The target was a bacterial tetratricopeptide repeat protein, possibly a single domain of it.

Target sequence: MTTFETLAERYERGVTFFEARDYITAAELLGTVSAEEPGNLAVRMLLARAYYHSAQLGRAEQELRKAVEQDPSDAYAHLLLGRTLQRQSRHGEGQGHLRLAAALSGEAAYAAFAP

Starting minibinder sequence: MKKLKLSKSILRAAIKVVRARNGKDFEKYLRKFLKKAKDSLSEEELKEMLRAFGYEDEKEMEEIVKEALSHQ

Here is the predicted structure of the unmutated complex.
């Protein structure tokens, strides 16, 4: 009985673990939700944040590239992709995405290293 | 800092510039971006995009924009 969970309930559990900073468990749950709803950008972004905060940087990058392809104007997706690349020491491409995030949002601080 | 409003088509071209792995690809994608964007963006907006691509020298950026607008 307790194993029959709706997709919305699984999403809510993923959010609960995310808020508790159990990012690995959050990513496991949110990954299954995203697989069933691959066009749901909000779920994809939360999944990417869970990977980012659990240092699964390659997985975060994969999800963020998908998010940017789905909506190239999403400043936060560029911000997090840029930060993910910076944590992987890929500073050239990382800086490019951070600067795009700043331009799209009007928040100069998103660039981190821009004048 | 003022927010840029860019079409998705122009943004996809900009992303290819950002992702370029070498100078040859960077120049190719920059040329394609400028060709697509020159009719939609002002000179100042084009320079802001060049800044996002990593350009810092104002005279260099002005030359790039001038050349792009001349259809050469």
């Amino acid at each position: 009985m307790t194993t029959f969970e709706t997709l919305a309930e699984r999403y809510e559990r993923g959010v609960t673990f995310f808020e508790a900073r159990d990012y690995i468990t959050a990513a496991e749950l949110l990954g299954t939700v995203s697989a069933e709803e691959p066009g749901n950008l909000a779920v994809r972004m939360l999944l990417a944040r869970a990977y980012y905060h659990s240092a699964q940087l390659g997985r975060a990058e994969q999800e963020l590239r998908k998010a940017v392809e789905q909506d190239p104007s999403d400043a936060y997706a560029h911000l997090l992709l840029g930060r993910t690349l910076q944590r992987q020491s890929r500073h050239g491409e990382g800086q490019g995405h951070l600067r795009l995030a700043a331009a799209l949002s009007g928040e100069a601080a998103y660039a981190a290293f821009a004048p | 800092m003022k927010k840029l409003k860019l079409s998705k088509s122009i943004l996809r071209a900009a992303i290819k510039v950002v992702r370029a792995r070498n100078g040859k690809d960077f120049e190719k994608y920059l040329r394609k971006f400028l060709k697509k964007a020159k009719d939609s963006l002002s000179e100042e907006e084009l320079k802001e995009m060049l800044r996002a691509f990593g350009y810092e020298d104002e005279k260099e950026m002005e030359e790039i924009v001038k050349e792009a607008l001349s259809h050469q």

Every structure and binding outcome here was predicted, and none was measured.

Variant V18L/R51Y behaved in prediction as a better binder than the starting design. In the binder's first helix, L18 still lay against target G96 and H97, while binder L11 and M49 took over its contact with target L100. In the third helix, R51 had only grazed target R99, whereas Y51 rested against it and formed a backbone hydrogen bond. Removing a positive charge beside an arginine plausibly helped, although neither replacement was tested alone. This variant became the reference, the best design so far and the basis for further replacements.

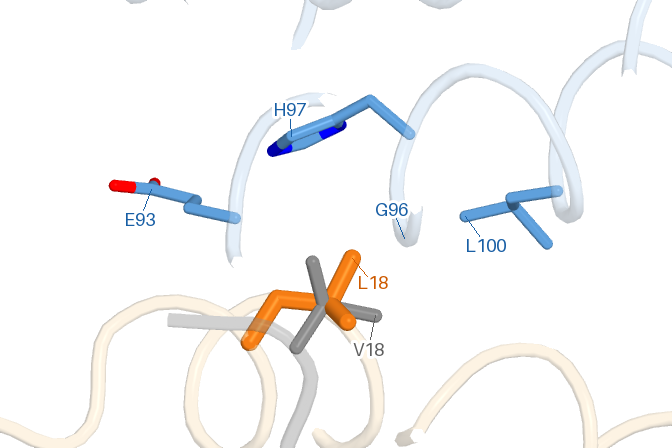
V18L is shown near target E93, G96, H97 and L100, with the old side chain gray, the new one orange and target residues blue. Throughout, dashed lines are the polar contacts of just the one model drawn; a bond that most other predictions lack is treated as absent in the text.

Benchmarked against the reference, the L18K/Y51E variant ranked far lower for predicted binding. It could not be placed reliably on the target, so its contacts were unknown. Lysine may have been costly to bury where leucine had covered target G96 and H97, and glutamate lacked an aromatic ring to lay against target R99. Both replacements were dropped.

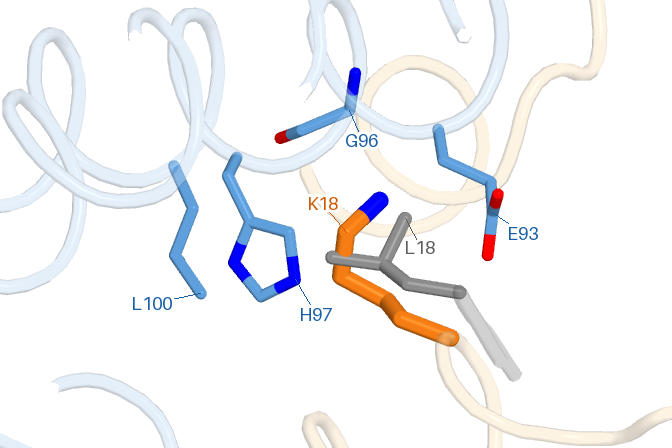
L18K is shown beside target E93, G96, H97 and L100.

The L4I variant looked like a wash in the predictions. Isoleucine in this binder loop kept both the backbone hydrogen bond and the packing with target A103, and only the contact between binder E48 and that alanine disappeared. A bond between backbones can reasonably tolerate an exchange of similar aliphatic side chains. The reference stayed as it was.

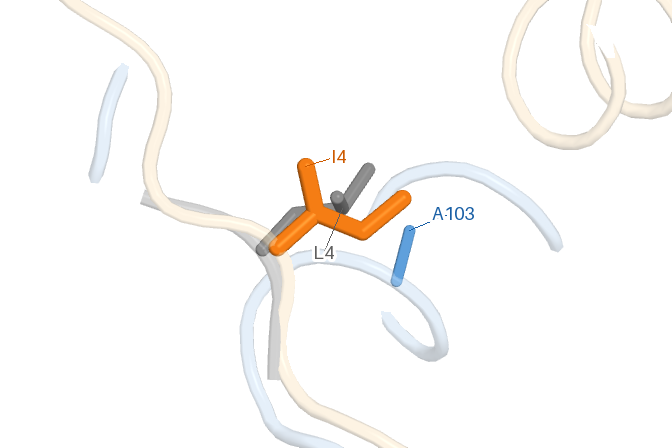
L4I is shown next to target A103.

With K8D and L18N, the binder was predicted to grip the target far less well. D8 touched target P72 as lysine had. N18 formed hydrogen bonds to target H97 and the backbone of E93, and binder R19 regained a salt bridge with E93, but binder L11 and E48 lost target L100 and A103, respectively. The new polar bonds perhaps failed to repay the cost of stripping water from asparagine, though K8D may have shared the blame. Neither was kept.

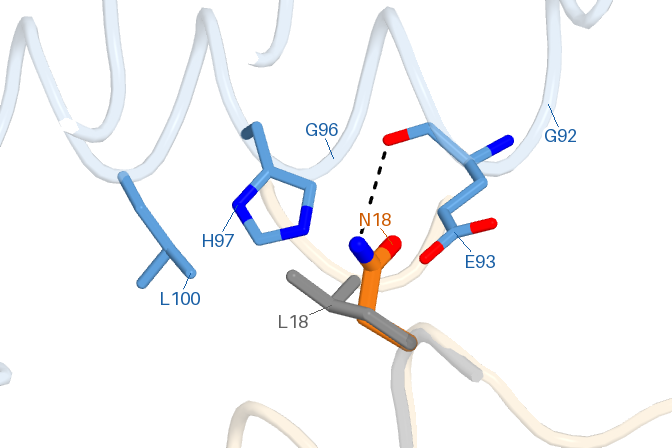
L18N is shown among target G92, E93, G96, H97 and L100.

The modelled interaction of the K3T/R19Q variant lost strength against the reference. T3 preserved the loop's contacts with target L104 and S105. Q19 removed a positive charge from beside target R65, but also gave up the packing that arginine had made there, and binder L18 displaced L11 as a partner of target L100. Lost packing may have outweighed any relief from repulsion, and the pair was set aside.

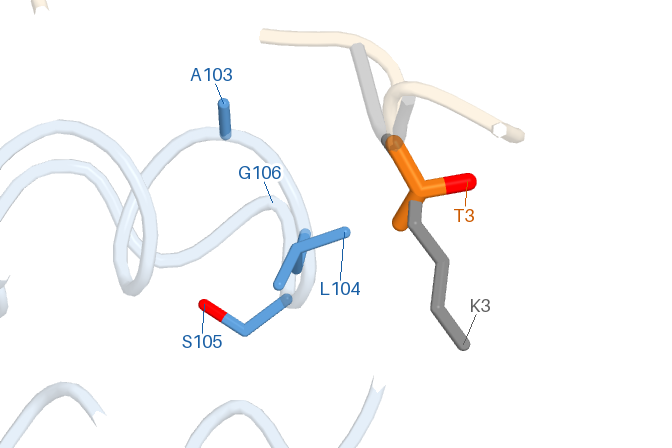
K3T is shown alongside target A103, L104, S105 and G106.

Variant K2T/L4R behaved as a compromised binder in prediction and was not retained. K2 had made only glancing contacts, and T2 made no steady ones. R4 lost leucine's backbone hydrogen bond and packing with target A103, merely brushing L104, while binder M1 and K3 also shed contacts. A charge at position 4 probably unsettled the whole N-terminal loop.

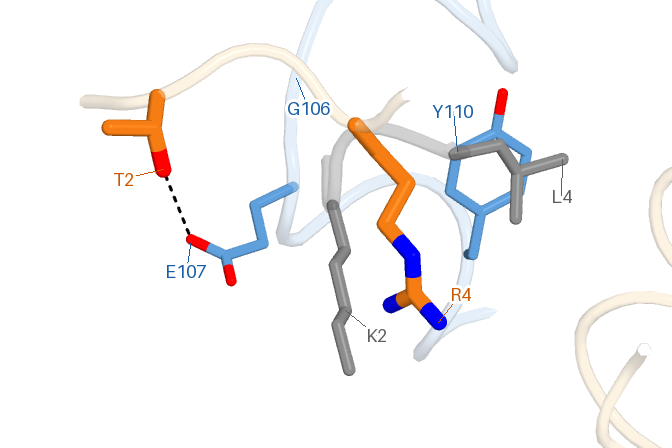
L4R and K2T are shown with target G106, E107 and Y110, the old binder laid onto the new pose.

Set against the reference, the L11Q/R12M/R19Y/A52S variant ranked far lower for computed binding, and no dependable complex emerged. In the reference, binder L11 had spanned target P72, S73, L100 and L104, and R12 had hydrogen-bonded to the backbone of target E69. Binder R19 and A52 had met target R65 and R99. With so much altered at once, the loss could not be assigned to one replacement, and all were discarded.

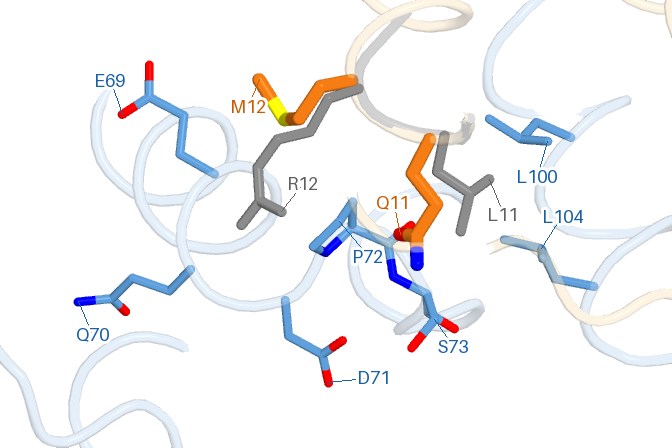
L11Q and R12M are shown on the earlier design's pose, near target E69, P72, S73, L100 and L104.

The L11V/L18V variant looked like a long step backward in the predictions. V11 retained only target P72 from leucine's broad footprint. V18 reached target E93 and L100 as well as G96 and H97, yet binder E48 and M49 lost their contacts with target A103 and L100. Valine branches close to the backbone and favors helices less than leucine does, which may have mattered at either site. The reference kept both leucines.

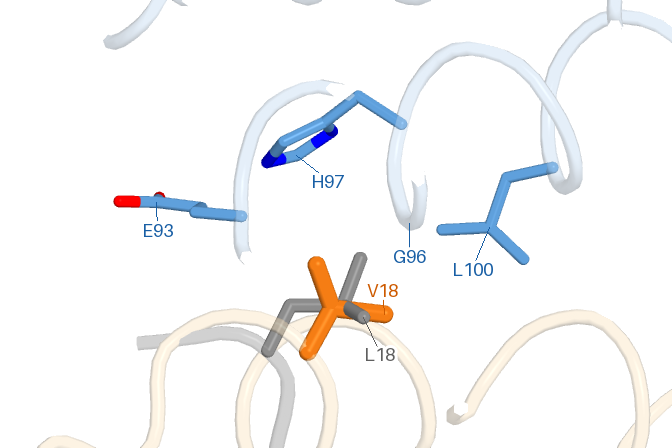
L18V is shown against target E93, G96, H97 and L100.

With E48T, the binder was expected to grip the target better. Glutamate in the third helix had pressed against target A103, whereas threonine scarcely reached it, and no new contact accounted for the gain. One possibility is that a carboxylate had been poorly accommodated next to this nonpolar surface. E48T was carried forward in the new reference.

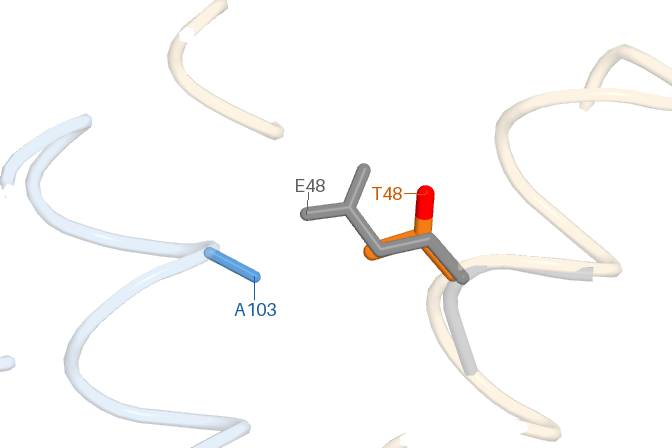
E48T is shown beside target A103.

The predicted interaction of the A52D variant lost much of the reference's strength. Both alanine and aspartate lay against target R99, so the contacts alone did not explain the drop. Despite the neighboring positive charge, no salt bridge appeared. Aspartate was probably too polar or too large for this spot on the third helix, and alanine was retained.

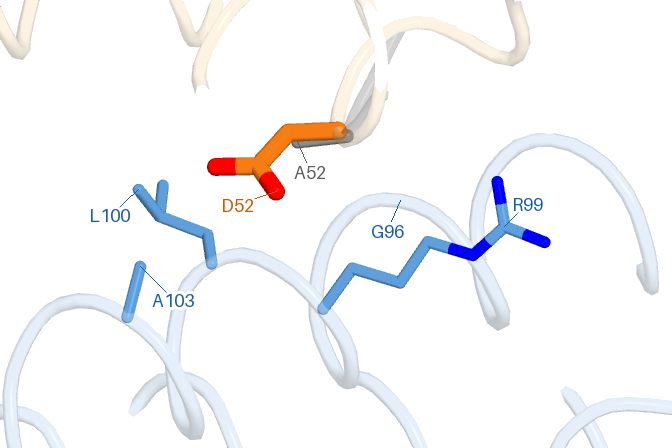
A52D is shown among target G96, R99, L100 and A103.

Variant L4I/I15V behaved in prediction as a binder equivalent to the reference. I4 held the backbone hydrogen bond to target A103 but no longer packed against it. In the first helix, the shorter V15 kept target V68 and let go of H78. Those lost contacts seemed dispensable, but the variant offered no advantage and was not adopted.

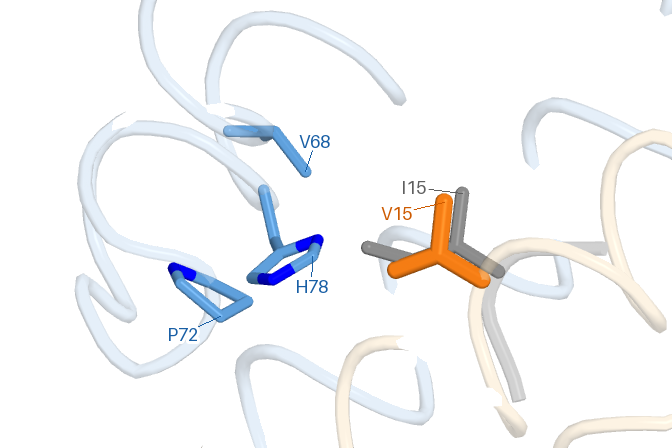
I15V is shown near target V68, P72 and H78.

Compared with the reference, the L11Y/A52E variant ranked far lower for predicted binding. Its position on the target was too uncertain to reveal contacts. Tyrosine may have crowded the space that leucine had occupied between target P72 and L104, while glutamate put an acid near target R99, where aspartate had already fared badly. Either could have been responsible, and neither was kept.

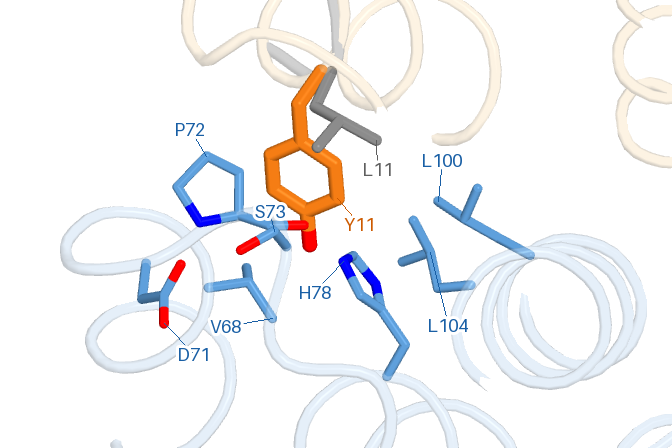
L11Y is shown on the earlier design's pose, near target V68, P72, S73, H78, L100 and L104.

The L4K variant looked like a large setback for predicted binding. Lysine found no stable partner, and leucine's hydrogen bond and packing with target A103 vanished. Binder M1 also lost target G106 and A108, and binder K3 lost target S105. This single replacement, which was rejected, suggested that a nonpolar side chain at position 4 helped hold the loop where its backbone could pair with the target.

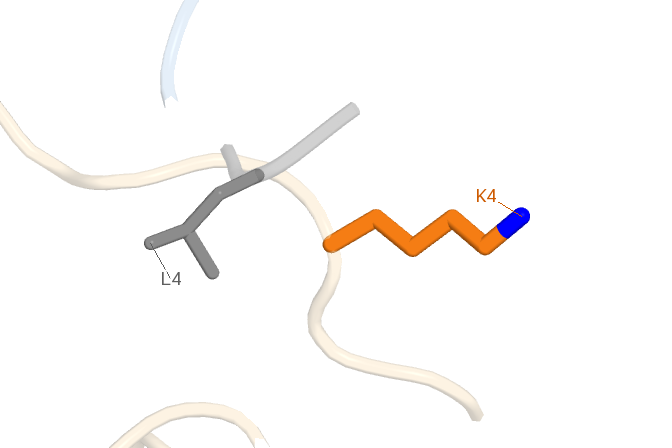
L4K is shown with the old binder laid onto the new pose and no target residue close enough to draw.

With M1Y, K8A, L11A and R19I, the binder was predicted to grip the target about as well as before. Y1 kept target A102 and A108 but lost A103 and G106, and A11 kept only target P72 and S73. A8 and I19 made just fleeting contacts. Meanwhile, binder L6 reached target L104, binder I15 reached target P72, and binder R21 hydrogen-bonded to the backbone of target G92. Gains and losses may have cancelled, and the reference stood.

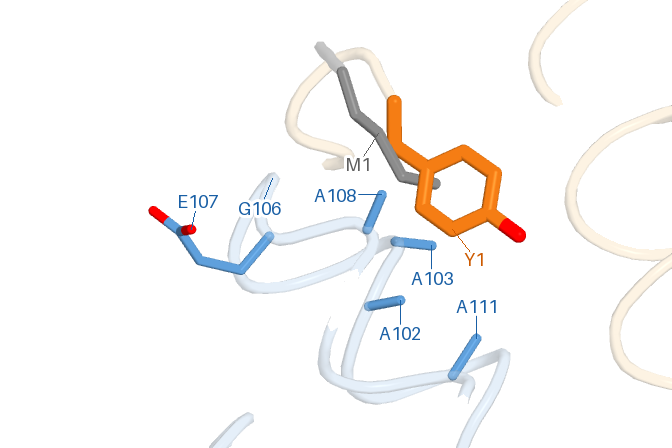
M1Y is shown with target A102, A103, G106, E107, A108 and A111.

The computed interaction of the R31K variant kept the strength of the reference. Neither side chain engaged the target steadily from this position in the binder's second helix, and the positive charge was conserved, which fitted the neutral result. The replacement was not carried forward.

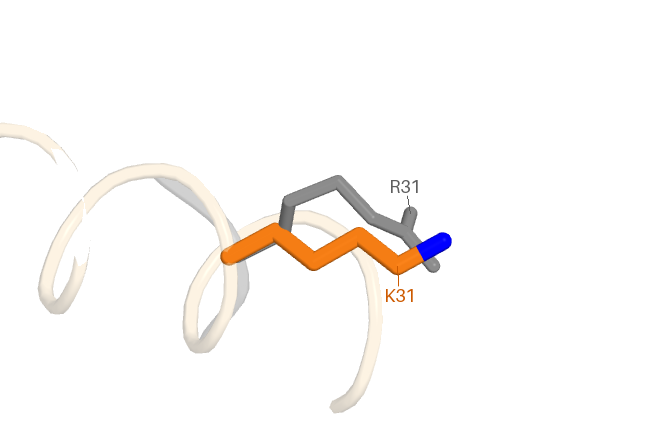
R31K is shown with no target residue near enough to draw.

Variant K2I/R12W/L18K/Y51D behaved in prediction as a severely compromised binder and was discarded. No trustworthy binding arrangement was found. Although binder K2 had been peripheral, R12 had bonded to target E69, L18 had covered target G96 and H97, and Y51 had leaned on target R99. Lysine at 18 with an acid at 51 echoed L18K/Y51E, but their separate effects remained unknown.

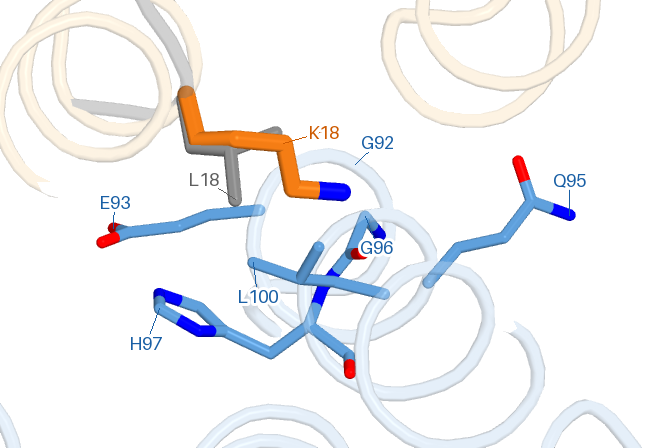
L18K is shown on the earlier design's pose, near target G92, E93, Q95, G96, H97 and L100.

Benchmarked against the reference, the L4I/S9E/L11A/I15V variant ranked higher for predicted binding. I4 preserved the bond and packing with target A103, and E9, like serine, had no steady partner. A11 gave up target L100 and L104, and V15 gave up target H78. In exchange, binder L6 met target L104, and binder L18 and A52 met target L100. Smaller side chains on the first helix may have let their neighbors settle closer. Since L4I, I15V and L11A had each appeared in neutral variants and S9E was never isolated, the credit belonged to the combination, which became the reference.

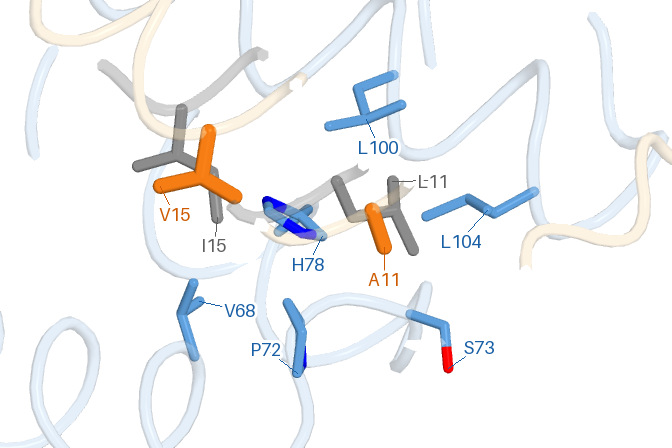
L11A and I15V are shown facing target V68, P72, S73, H78, L100 and L104.

The A11V/Y51I variant looked like a step backward in the predictions. I51 maintained tyrosine's backbone hydrogen bond and packing with target R99, while V11 kept target P72 but lost S73. Binder K3 gained target L104, binder V15 moved from target V68 to H97, and binder L18 and A52 both left target L100. Branching at position 11 may have shifted the helix, although losing the aromatic ring at 51 could also have contributed. Neither replacement was kept.

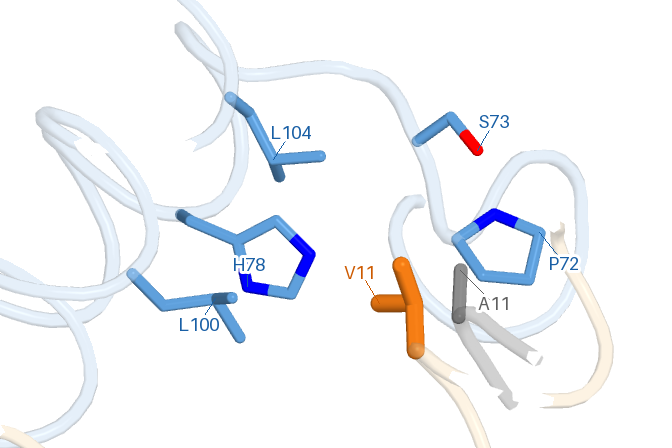
A11V is shown near target P72, S73, H78, L100 and L104.

With I10V and S70A, the binder was expected to grip the target about the same. These positions, in its first and fourth helices, made no lasting target contact before or after replacement, and the reference was left unchanged.

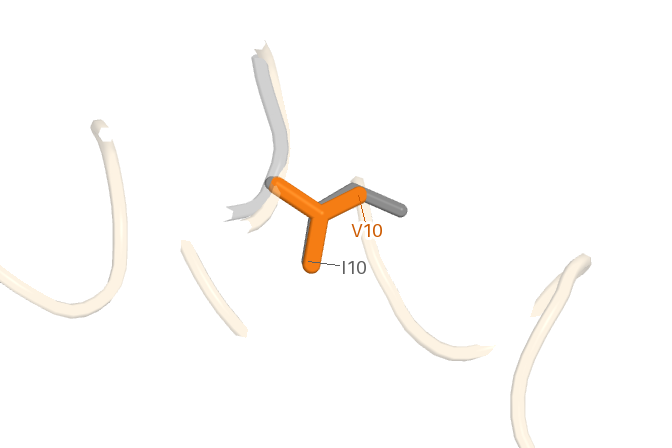
I10V is shown with no target residue close enough to draw.

The best design overall was therefore the one completed by L4I/S9E/L11A/I15V, which also carried V18L, R51Y and E48T. It ranked far above the starting design for predicted binding, and its interface was modelled with confidence.

Final minibinder sequence: MKKIKLSKEIARAAVKVLRARNGKDFEKYLRKFLKKAKDSLSEEELKTMLYAFGYEDEKEMEEIVKEALSHQ

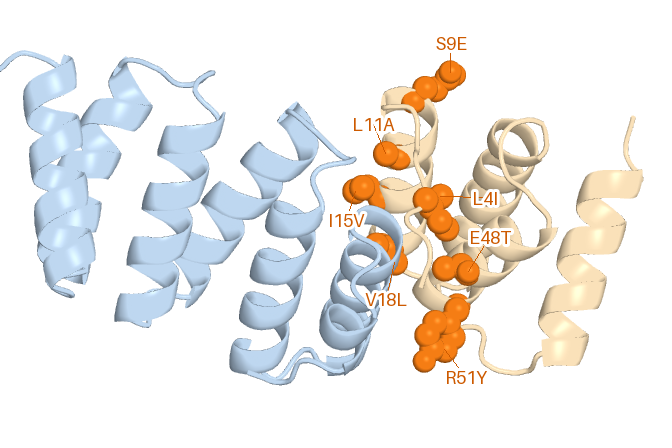
The whole final complex is shown with the target pale blue, the binder pale orange and the side chains that differ from the start as orange spheres.

Taken together, the predictions favored a binder that fitted compact, mostly nonpolar side chains against the target surface around V68, P72 and G96 through L104. In the binder's N-terminal loop, they favored leucine or isoleucine at position 4, supporting the backbone hydrogen bond to target A103, with binder M1, K3 and L6 covering the adjoining surface. Along the first helix, the best combination placed alanine at 11 against target P72 and S73, valine at 15 against target V68, and leucine at 18 against target G96, H97 and L100. The smaller residues at 11 and 15 were favored only as part of a set. Binder K8 and R12 also lay on target P72, with R12 bonding to the backbone of target E69, and binder R19 remained against target R65 despite their like charges.

On the binder's third helix, the predictions favored threonine over glutamate at 48, tyrosine at 51 beside target R99, and alanine at 52 against target R99 and L100. Binder M49 added packing on L100, and the salt bridge to R99 came from binder E56 in a loop. The clearest things to avoid were a positive charge at binder position 4 and an acid at 52. Polar or charged residues at 18, acids at 51, and valine, glutamine or tyrosine at 11 were also disfavored, though these were seen only alongside other replacements.